Designing a minibinder for a jujube polyubiquitin-B-like protein

This site poses a problem of mixed chemistry. Aromatic side chains on the target's strands and loops lie among acidic and basic groups, so a binder must cover oily surface without stranding charges away from water or a partner. The target is Polyubiquitin-B-like from Ziziphus jujuba, possibly a single domain of it. All structures and binding outcomes here come from computation, not from experiment.

Target sequence: MAASIIKLWITGSKIPFEVDAIGPMTFQQVKEKIRNAVNVEPERQNLYYNEVKMQDEHQVRQCVLDFFGYIELRVTPLPENAKVTVLCKARNRDVEAISIRETDTVESLRSKLSMTWGIPMEKIVLHRCGSHMEDDFPLSDYYVCEGAQVNVSITPSSPR

Starting binder, 81 residues: DDEADRRFARQERGARARYAVLRARLRRLLARAAGGDPEILRAIAEVQRQMEEVLAAFGKVFRTYMKGRHDRRHLAAKRQQ

This is the structural model for those sequences.
């Protein structure tokens, strides 16, 4: 008897996503799938279903009784002023390792890249996990954590 | 935003209903698949494709709605400081 797929729709950020689960899967195993998707360590993951925190050893079927459900991911913040290394990759450039706080804004990361590469900020566009990153939001809203890859697009020059 | 919430609820109910119908059809086809009948196998593949389409379409709705809700919560939190 094959277990049916349960879609877990992960909320709580600017990058909503899904993971496939089955009823016997534990929430620890769900956390590992989330690590593979967005690089957040399981120890920092707090999963909530209907405002109730899920226990690692519990099975998905004990809480999610339908073929899909919503899980809110709340990420434990790093200590104040801790920095992470973000791997910024642009076409035709080596990966640039940028040290920054998860609580810094997307604008701050664009500014650091602008200064490092000598490129005007307006030409730099950032994506995380395929989603465009908006300036007003903290990097943590895009799962920009230790070792996270940020894709950088640089627009061509336009005469003025 | 109350209208956005109501629209999302309708879209969710619709997606759940369509998926449940397809899942029931798939279960019945799988019960008949043991003989390797090519027509049954083709029907299984088609139902599976339709199920994936339902989830993909709803996934777009979900991502758009949840980003909007997150944005509204972010703006509300900024105003309360």
């Amino acid at each position: 008897m094959a277990a049916s797929i349960i879609k877990l729709w992960i909320t709580g950020s600017k990058i909503p996503f899904e993971v496939d689960a089955i009823g016997p899967m534990t929430f620890q195993q769900v956390k590992e799938k989330i690590r593979n998707a967005v690089n957040v360590e399981p120890e920092r993951q707090n999963l909530y279903y209907n405002e109730v925190k899920m226990q690692d050893e519990h099975q998905v079927r004990q809480c999610v009784l339908d073929f899909f459900g919503y899980i809110e991911l709340r990420v434990t913040p790093l200590p104040e002023n801790a920095k992470v290394t973000v791997l910024c990759k642009a076409r035709n450039r080596d990966v640039e390792a940028i040290s920054i706080r998860e609580t810094d804004t997307v604008e701050s990361l664009r500014s650091k890249l602008s200064m490092t590469w000598g490129i005007p900020m307006e030409k730099i566009v950032l994506h995380r996990c395929g989603s465009h990153m908006e300036d007003d939001f903290p990097l943590s809203d895009y799962y920009v954590c230790e070792g996270a890859q940020v894709n950088v697009s640089i627009t061509p020059s336009s005469p003025r | 935003d109350d209208e956005a919430d109501r629209r999302f609820a309708r879209q969710e109910r619709g997606a759940r209903a369509r998926y449940a119908v397809l899942r029931a059809r798939l279960r019945r086809l799988l019960a008949r698949a043991a003989g390797g009948d090519p027509e049954i196998l083709r029907a299984i593949a088609e139902v599976q494709r339709q199920m994936e389409e339902v989830l993909a379409a709803f996934g777009k709705v979900f991502r758009t709605y949840m980003k909007g809700r997150h944005d509204r919560r972010h703006l509300a939190a900024k105003r309360q400081q």

The binder meets the target with its first and second helices. Every mutation is in the binder, and each variant is built on and compared with the parent sequence, the best design up to that point.

1. Q: What follows from changing Tyr19 to Arg in the first helix and Lys78 to Asn in the second? A: The variant ranks worse. In the parent, Tyr19 rests against the target's Phe67 and Lys78 forms a salt bridge with its Asp136. The mutations remove an aromatic ring and a charge partner, either of which could matter, but the variant has no reliable modelled position from which to read new contacts.

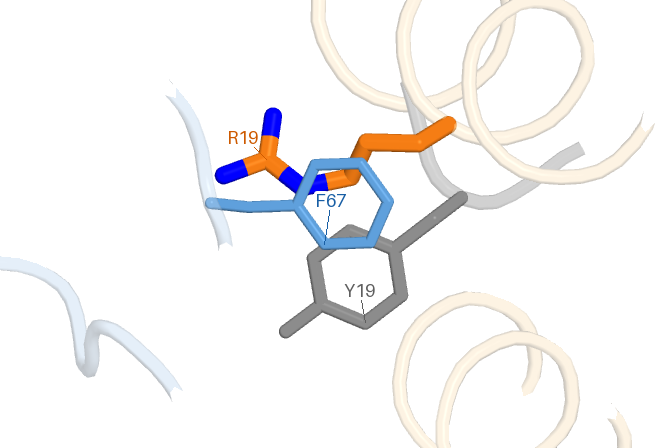
Tyr19 to Arg near the target's Phe67, with the old side chain in gray, the new one in orange and target residues in blue. Throughout, dashed lines are the polar contacts of just the one model drawn; some don't hold up in repeat predictions, and the text doesn't count them.

2. Q: How does Ala20 to Leu in the first helix, with His74 to Met in the second, compare? A: It ranks about the same, and the parent stays. Leu20 leans on the target's Phe67, which alanine only grazes. Met74 still meets the target's Phe137 but gives up histidine's hydrogen bond to its Asp136. Other polar links go too, including Lys78's salt bridge, so added nonpolar contact may offset polar losses.

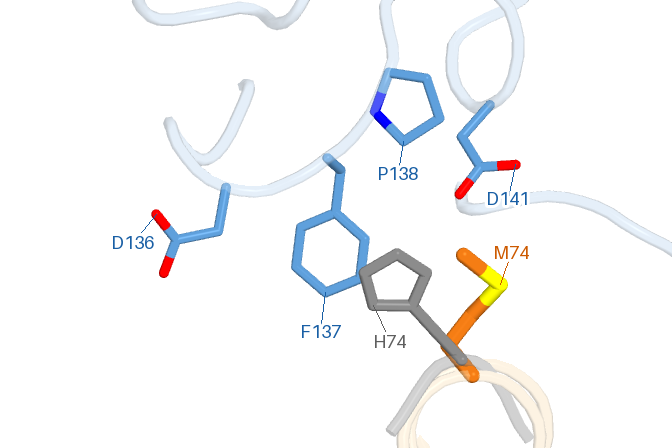
His74 to Met beside the target's Asp136, Phe137 and Pro138.

3. Q: What about Met66 to Tyr and His74 to Tyr, both in the second helix? A: The pair is computed to be strongly favorable and becomes the parent sequence. Tyr66 keeps methionine's contacts with the target's Thr11 and Pro16 and also reaches its Tyr70. Tyr74 hydrogen-bonds to the backbone of the target's Asp136 and covers Pro138 as well as Phe137. Broader ring contact plausibly outweighs the loss of Lys78's salt bridge, though neither mutation can be credited alone.

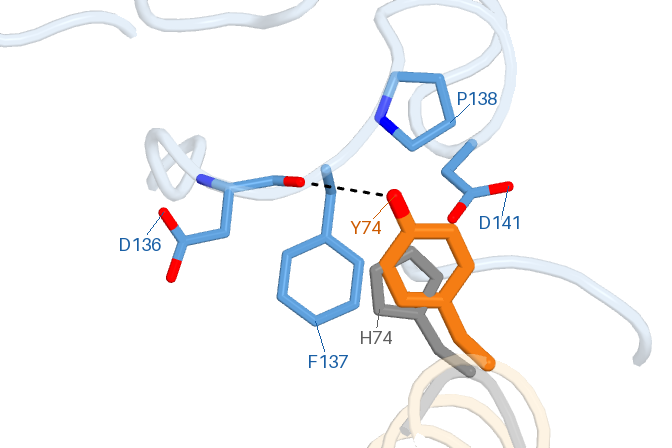
His74 to Tyr with the target's Asp136, Phe137 and Pro138.

4. Q: How does Phe8 to Met in the first helix fare alongside His70 to Tyr in the second? A: This variant ranks much worse. Either residue at position 8 only brushes the target's Tyr70. The binder's new Tyr70 keeps histidine's contacts with the target's Ser13, Lys14 and Asp141, hydrogen bond included, and adds Gly12. However, the binder's Phe62, Tyr66 and Lys67 each lose a contact, hinting that the larger ring unsettles its neighbors.

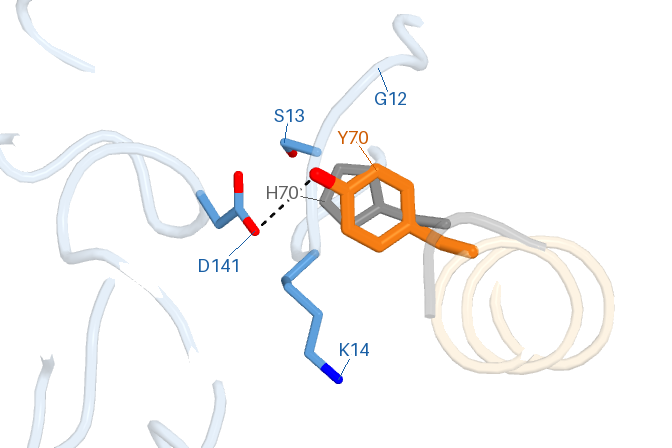
His70 to Tyr among the target's Gly12, Ser13, Lys14 and Asp141.

5. Q: What is the effect of Tyr19 to Asn in the first helix and Lys67 to Glu in the second? A: A much weaker binder is expected. Asn19 still touches the target's Phe67, but offers less nonpolar surface. Lys67 lies along the target's Lys14 and Pro16, whereas Glu67 bridges to Lys14, leaves Pro16 and sits near the target's Glu134. Repulsion and lost packing may cost more than the salt bridge returns.

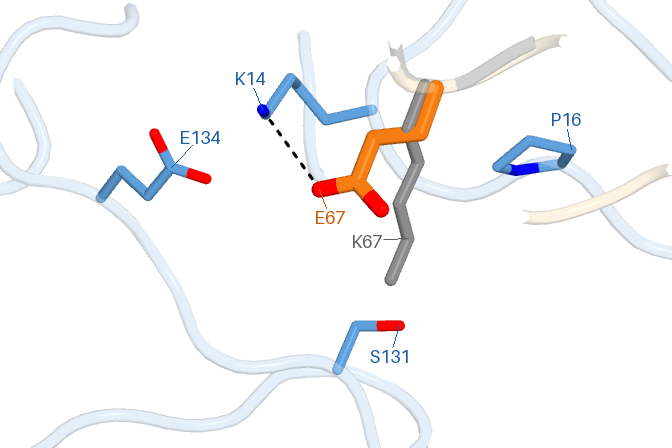
Lys67 to Glu near the target's Lys14, Pro16 and Glu134.

6. Q: Where does Ala20 to Val in the first helix, plus Leu55 to Gln in the second, rank? A: Far below the parent. Ala20 touches the target's Phe67 in this parent, but Val20 makes no lasting contact. Gln55 keeps leucine's contact with the target's Lys7 and loses its Phe68. Valine's branching suits helices poorly, and a polar amide is a poor substitute for leucine beside a ring, so both may contribute.

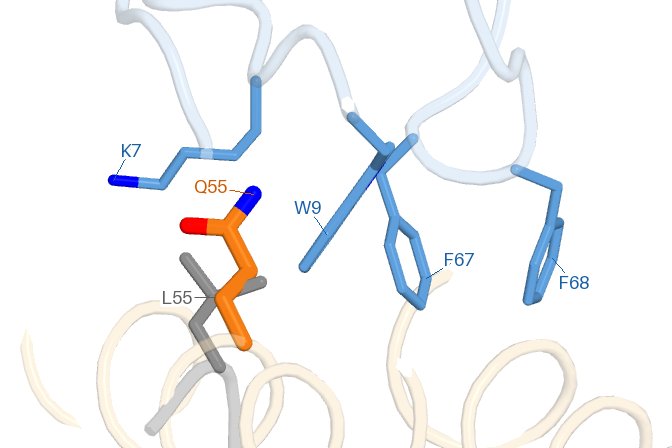
Leu55 to Gln near the target's Lys7, Trp9 and Phe68.

7. Q: What happens with Leu55 to Pro and Arg63 to Met in the second helix? A: They are computed to be strongly unfavorable. Pro55 touches the target's Phe67 in place of Lys7 and Phe68, and proline tends to distort a helix. Met63 keeps the target's Pro16 and adds Trp9 and Phe17, but cannot form arginine's salt bridge with its Glu18. The extra nonpolar contact appears not to compensate.

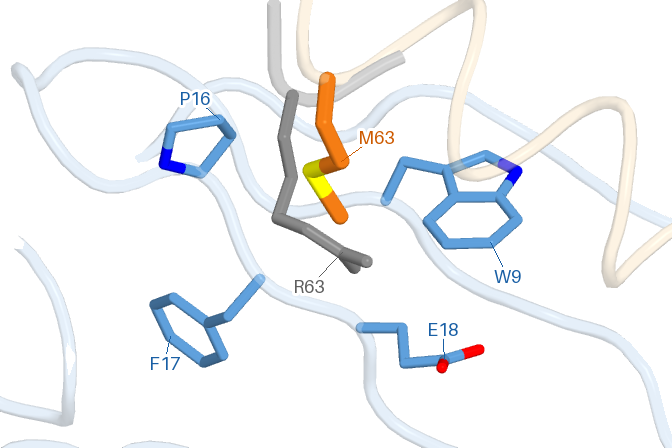
Arg63 to Met with the target's Trp9, Pro16, Phe17 and Glu18.

8. Q: How do Thr64 to Ser and Tyr66 to Met, in the second helix, affect the design? A: It ranks much worse. Neither residue at position 64 holds a contact with the target. Met66 still meets the target's Thr11 and Pro16 but not its Tyr70, and the binder's Phe62 loses the target's Phe17. Removing the ring is the likelier cause, although serine could affect the helix itself.

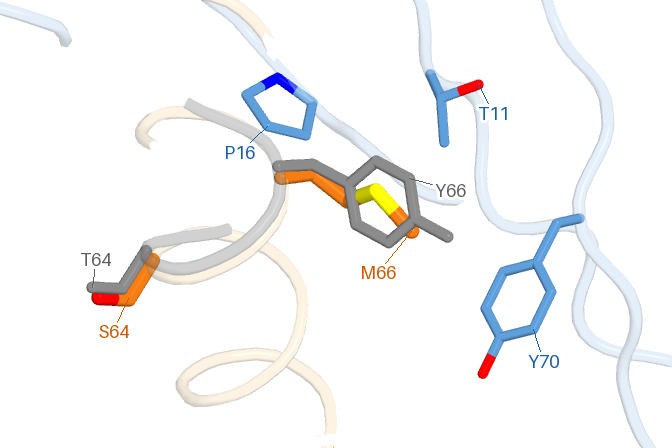
Tyr66 to Met and Thr64 to Ser, with the target's Thr11, Pro16 and Tyr70.

9. Q: What comes of Phe58 to Ala and Gly59 to Pro in the second helix? A: Predicted binding is far weaker, and the binder cannot be placed with confidence. In the parent, Phe58 sits against the target's Trp9 and Phe68, while Gly59 just skims Trp9. Alanine probably leaves those rings uncovered, and proline, lacking a backbone NH, may kink the helix beside them.

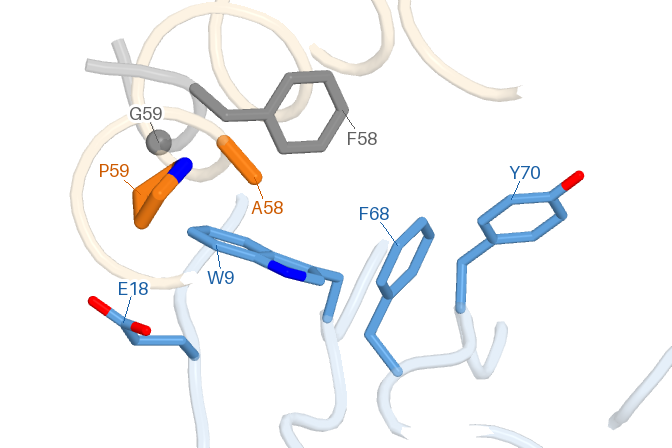
Phe58 to Ala and Gly59 to Pro near the target's Trp9 and Phe68.

10. Q: How does Leu30 to Glu in the first helix, with Tyr66 to Glu in the second, compare? A: It ranks better and is carried forward. Position 30 has no stable target contact before or after. Glu66 loses the target's Tyr70, keeps Thr11 and Pro16, and hydrogen-bonds to the backbone of its Gly12. Elsewhere, the binder's Arg27 hydrogen-bonds to the target's Ser4, and Arg73 pairs with the target's Glu72. These polar links may make up for the missing ring.

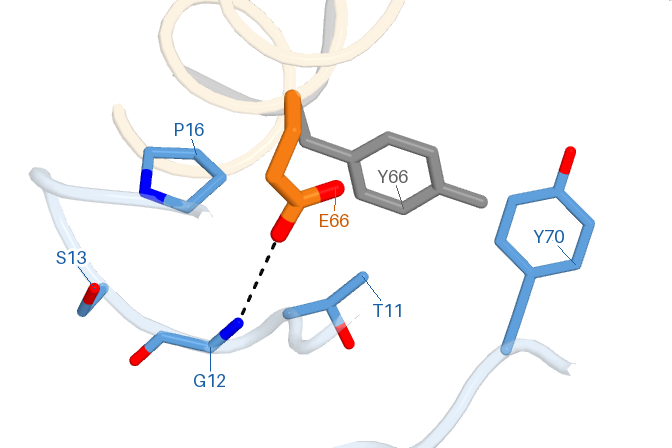
Tyr66 to Glu beside the target's Thr11, Gly12, Pro16 and Tyr70.

11. Q: What results from Glu66 to His and Lys67 to Phe in the second helix? A: The variant ranks far worse, with no dependable modelled arrangement. The parent's Glu66 hydrogen-bonds to the target's Gly12 backbone, and its Lys67 runs along the target's Lys14 and Pro16. Rigid rings may not reproduce what these flexible chains do, but no new contacts are available to confirm this.

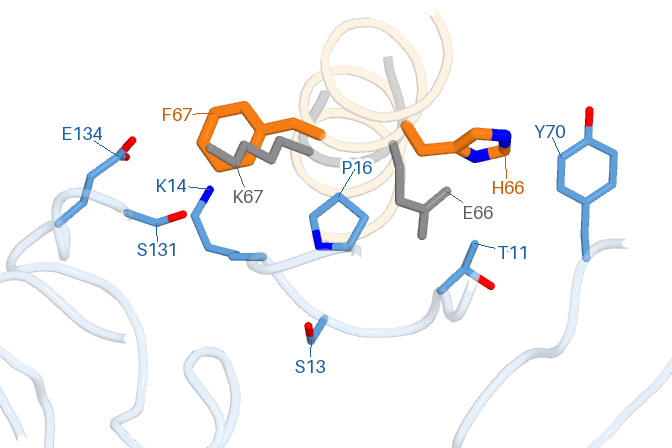
Glu66 to His and Lys67 to Phe near the target's Thr11, Lys14 and Pro16.

12. Q: And Leu55 to Ser with Glu66 to Ile, in the second helix? A: These are computed to be highly unfavorable. Where leucine meets the target's Lys7 and Phe68, little Ser55 only grazes Lys7 and Trp9. Ile66 retains the target's Thr11 and Pro16 but cannot donate or accept a side-chain hydrogen bond, and Arg73's salt bridge disappears. Losses of both packing and polar contact probably contribute.

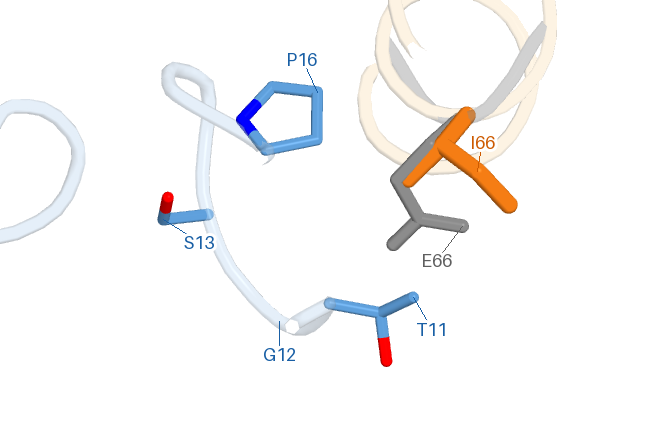
Glu66 to Ile with the target's Thr11, Gly12 and Pro16.

13. Q: How do Phe58 to Leu and Phe62 to His, in the second helix, fare? A: The variant is expected to be a much weaker binder. Leu58 still reaches the target's Trp9 and Phe68. His62 keeps the target's Trp9 and Tyr70 but loses Thr11 and Pro16, and the first helix sheds contacts too. Smaller side chains, one of them polar, likely cover this oily patch less well.

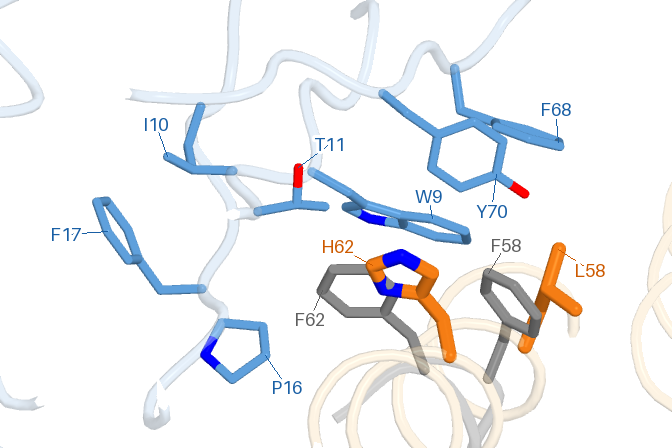
Phe62 to His and Phe58 to Leu by the target's Trp9, Thr11, Pro16, Phe68 and Tyr70.

14. Q: What follows from Ala24 to Arg in the first helix and Glu66 to Tyr in the second? A: The result ranks better and becomes the parent. Neither residue at position 24 settles against the target. Tyr66 trades the hydrogen bond to the target's Gly12 for contact with its Tyr70, and Phe62 regains the target's Phe17. The ring may help, but this sequence differs from variant 3 only by Arg24 and Glu30, so that pair apparently helps too, for reasons direct contacts leave unclear.

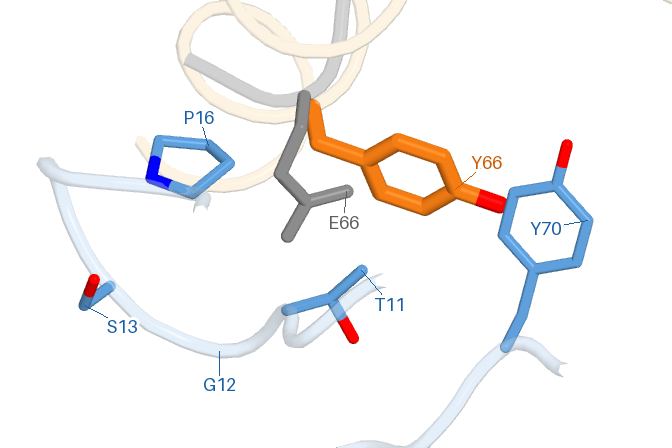
Glu66 to Tyr beside the target's Thr11, Gly12, Pro16 and Tyr70.

15. Q: What is the effect of Ala20 to Val in the first helix and Phe58 to Leu in the second? A: It is computed to be strongly unfavorable. Val20 leaves the target's Phe67, as does the binder's Arg23, which also loses its hydrogen bond to the target's Ile5 backbone. Leu58 touches the target's Trp9 and Phe68 as phenylalanine does, though with less surface. A shifted first helix or looser packing could be responsible.

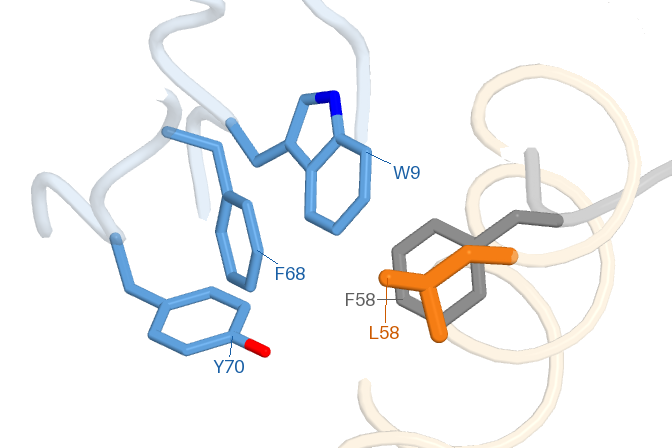
Phe58 to Leu with the target's Trp9, Phe68 and Tyr70.

16. Q: Where do Arg63 to Glu and Lys67 to Phe, in the second helix, leave the design? A: It ranks far worse, and its placement on the target is uncertain. The parent's Arg63 and Lys67 both touch the target's Pro16, and Arg63 pairs with its Glu18. Glutamate there would turn attraction into repulsion, while Phe67 removes another positive charge from the binder.

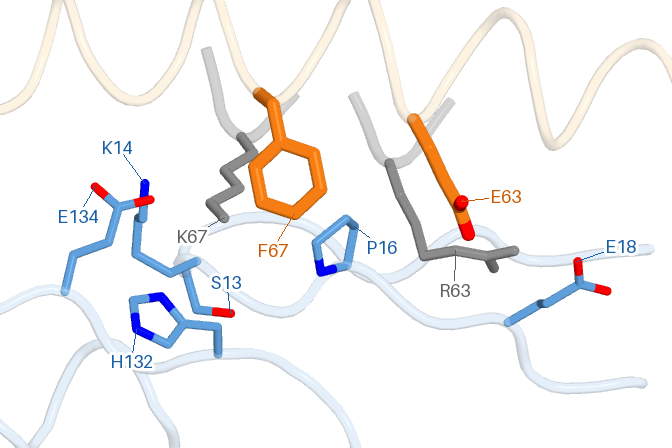
Lys67 to Phe and Arg63 to Glu near the target's Lys14, Pro16 and Glu18.

17. Q: How does Tyr19 to Trp in the first helix, with Phe62 to Trp in the second, compare? A: Much weaker binding is predicted. Trp19 keeps the target's Phe67 but loses its Phe68. Trp62 holds the target's Trp9, Pro16 and Phe17 but loses Thr11 and Tyr70. The larger rings reach fewer partners, suggesting that shape matters more than bulk.

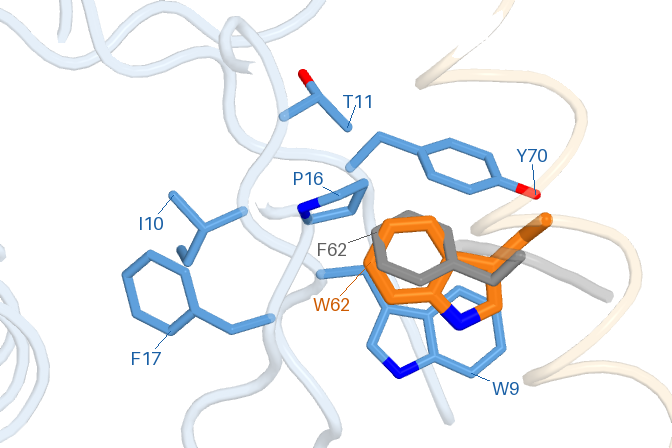
Phe62 to Trp among the target's Trp9, Thr11, Pro16, Phe17 and Tyr70.

18. Q: What happens with Glu30 to Tyr in the first helix and Arg63 to Asp in the second? A: The variant ranks much worse and yields no trustworthy complex. The parent's Glu30 only skims the target's Met1, whereas Arg63 engages its Pro16 and Glu18. Aspartate is short and would repel Glu18, making it the likelier cause, though Tyr30 cannot be excluded.

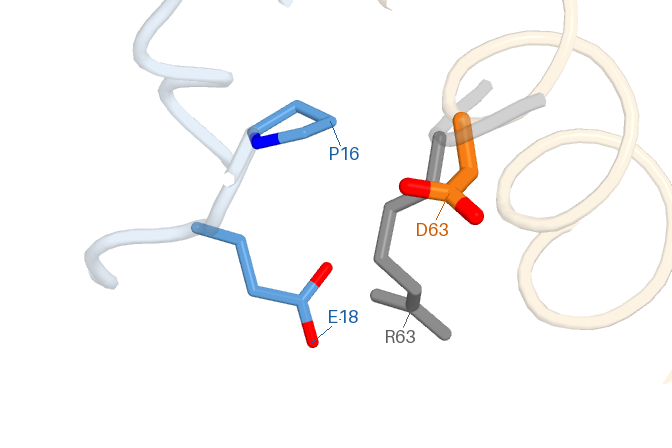
Arg63 to Asp near the target's Pro16 and Glu18.

The best design is variant 14, which carries Ala24 to Arg, Leu30 to Glu, Met66 to Tyr and His74 to Tyr. It ranks far better than the starting binder, and its interface is predicted with confidence.

Final sequence: DDEADRRFARQERGARARYAVLRRRLRRLEARAAGGDPEILRAIAEVQRQMEEVLAAFGKVFRTYYKGRHDRRYLAAKRQQ

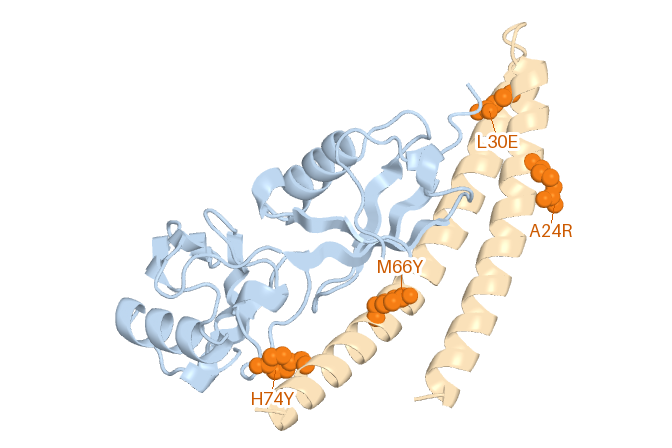
The whole final complex, with the target in pale blue, the binder in pale orange and side chains that differ from the start as orange spheres.

What does this target want from a binder? Because mutations come in pairs, single-position preferences are inferences. The predictions favor a nonpolar center, with binder Leu55, Phe58 and Phe62 covering the target's Trp9 and its neighbors. Binder position 66 does well as tyrosine, spanning the target's Thr11, Pro16 and Tyr70, although glutamate can serve through a backbone hydrogen bond. Binder Tyr74 suits the target's loop from Asp136 to Pro138, and Tyr19 and Ala20 suit its Phe67.

Around that center, the predictions favor binder Arg63 opposite the target's Glu18, Lys67 along its Lys14 and Pro16, and His70 beside its Asp141. In the final model, binder Arg16, Asp71 and Arg73 add salt bridges to the target's Asp66, Lys14 and Glu72. The changes to avoid, as computed, are acids at binder position 63, glutamate or phenylalanine at 67, valine at 20, proline in the second helix, smaller or polar residues at 55, 58 and 62, and oversized rings at 19, 62 and 70.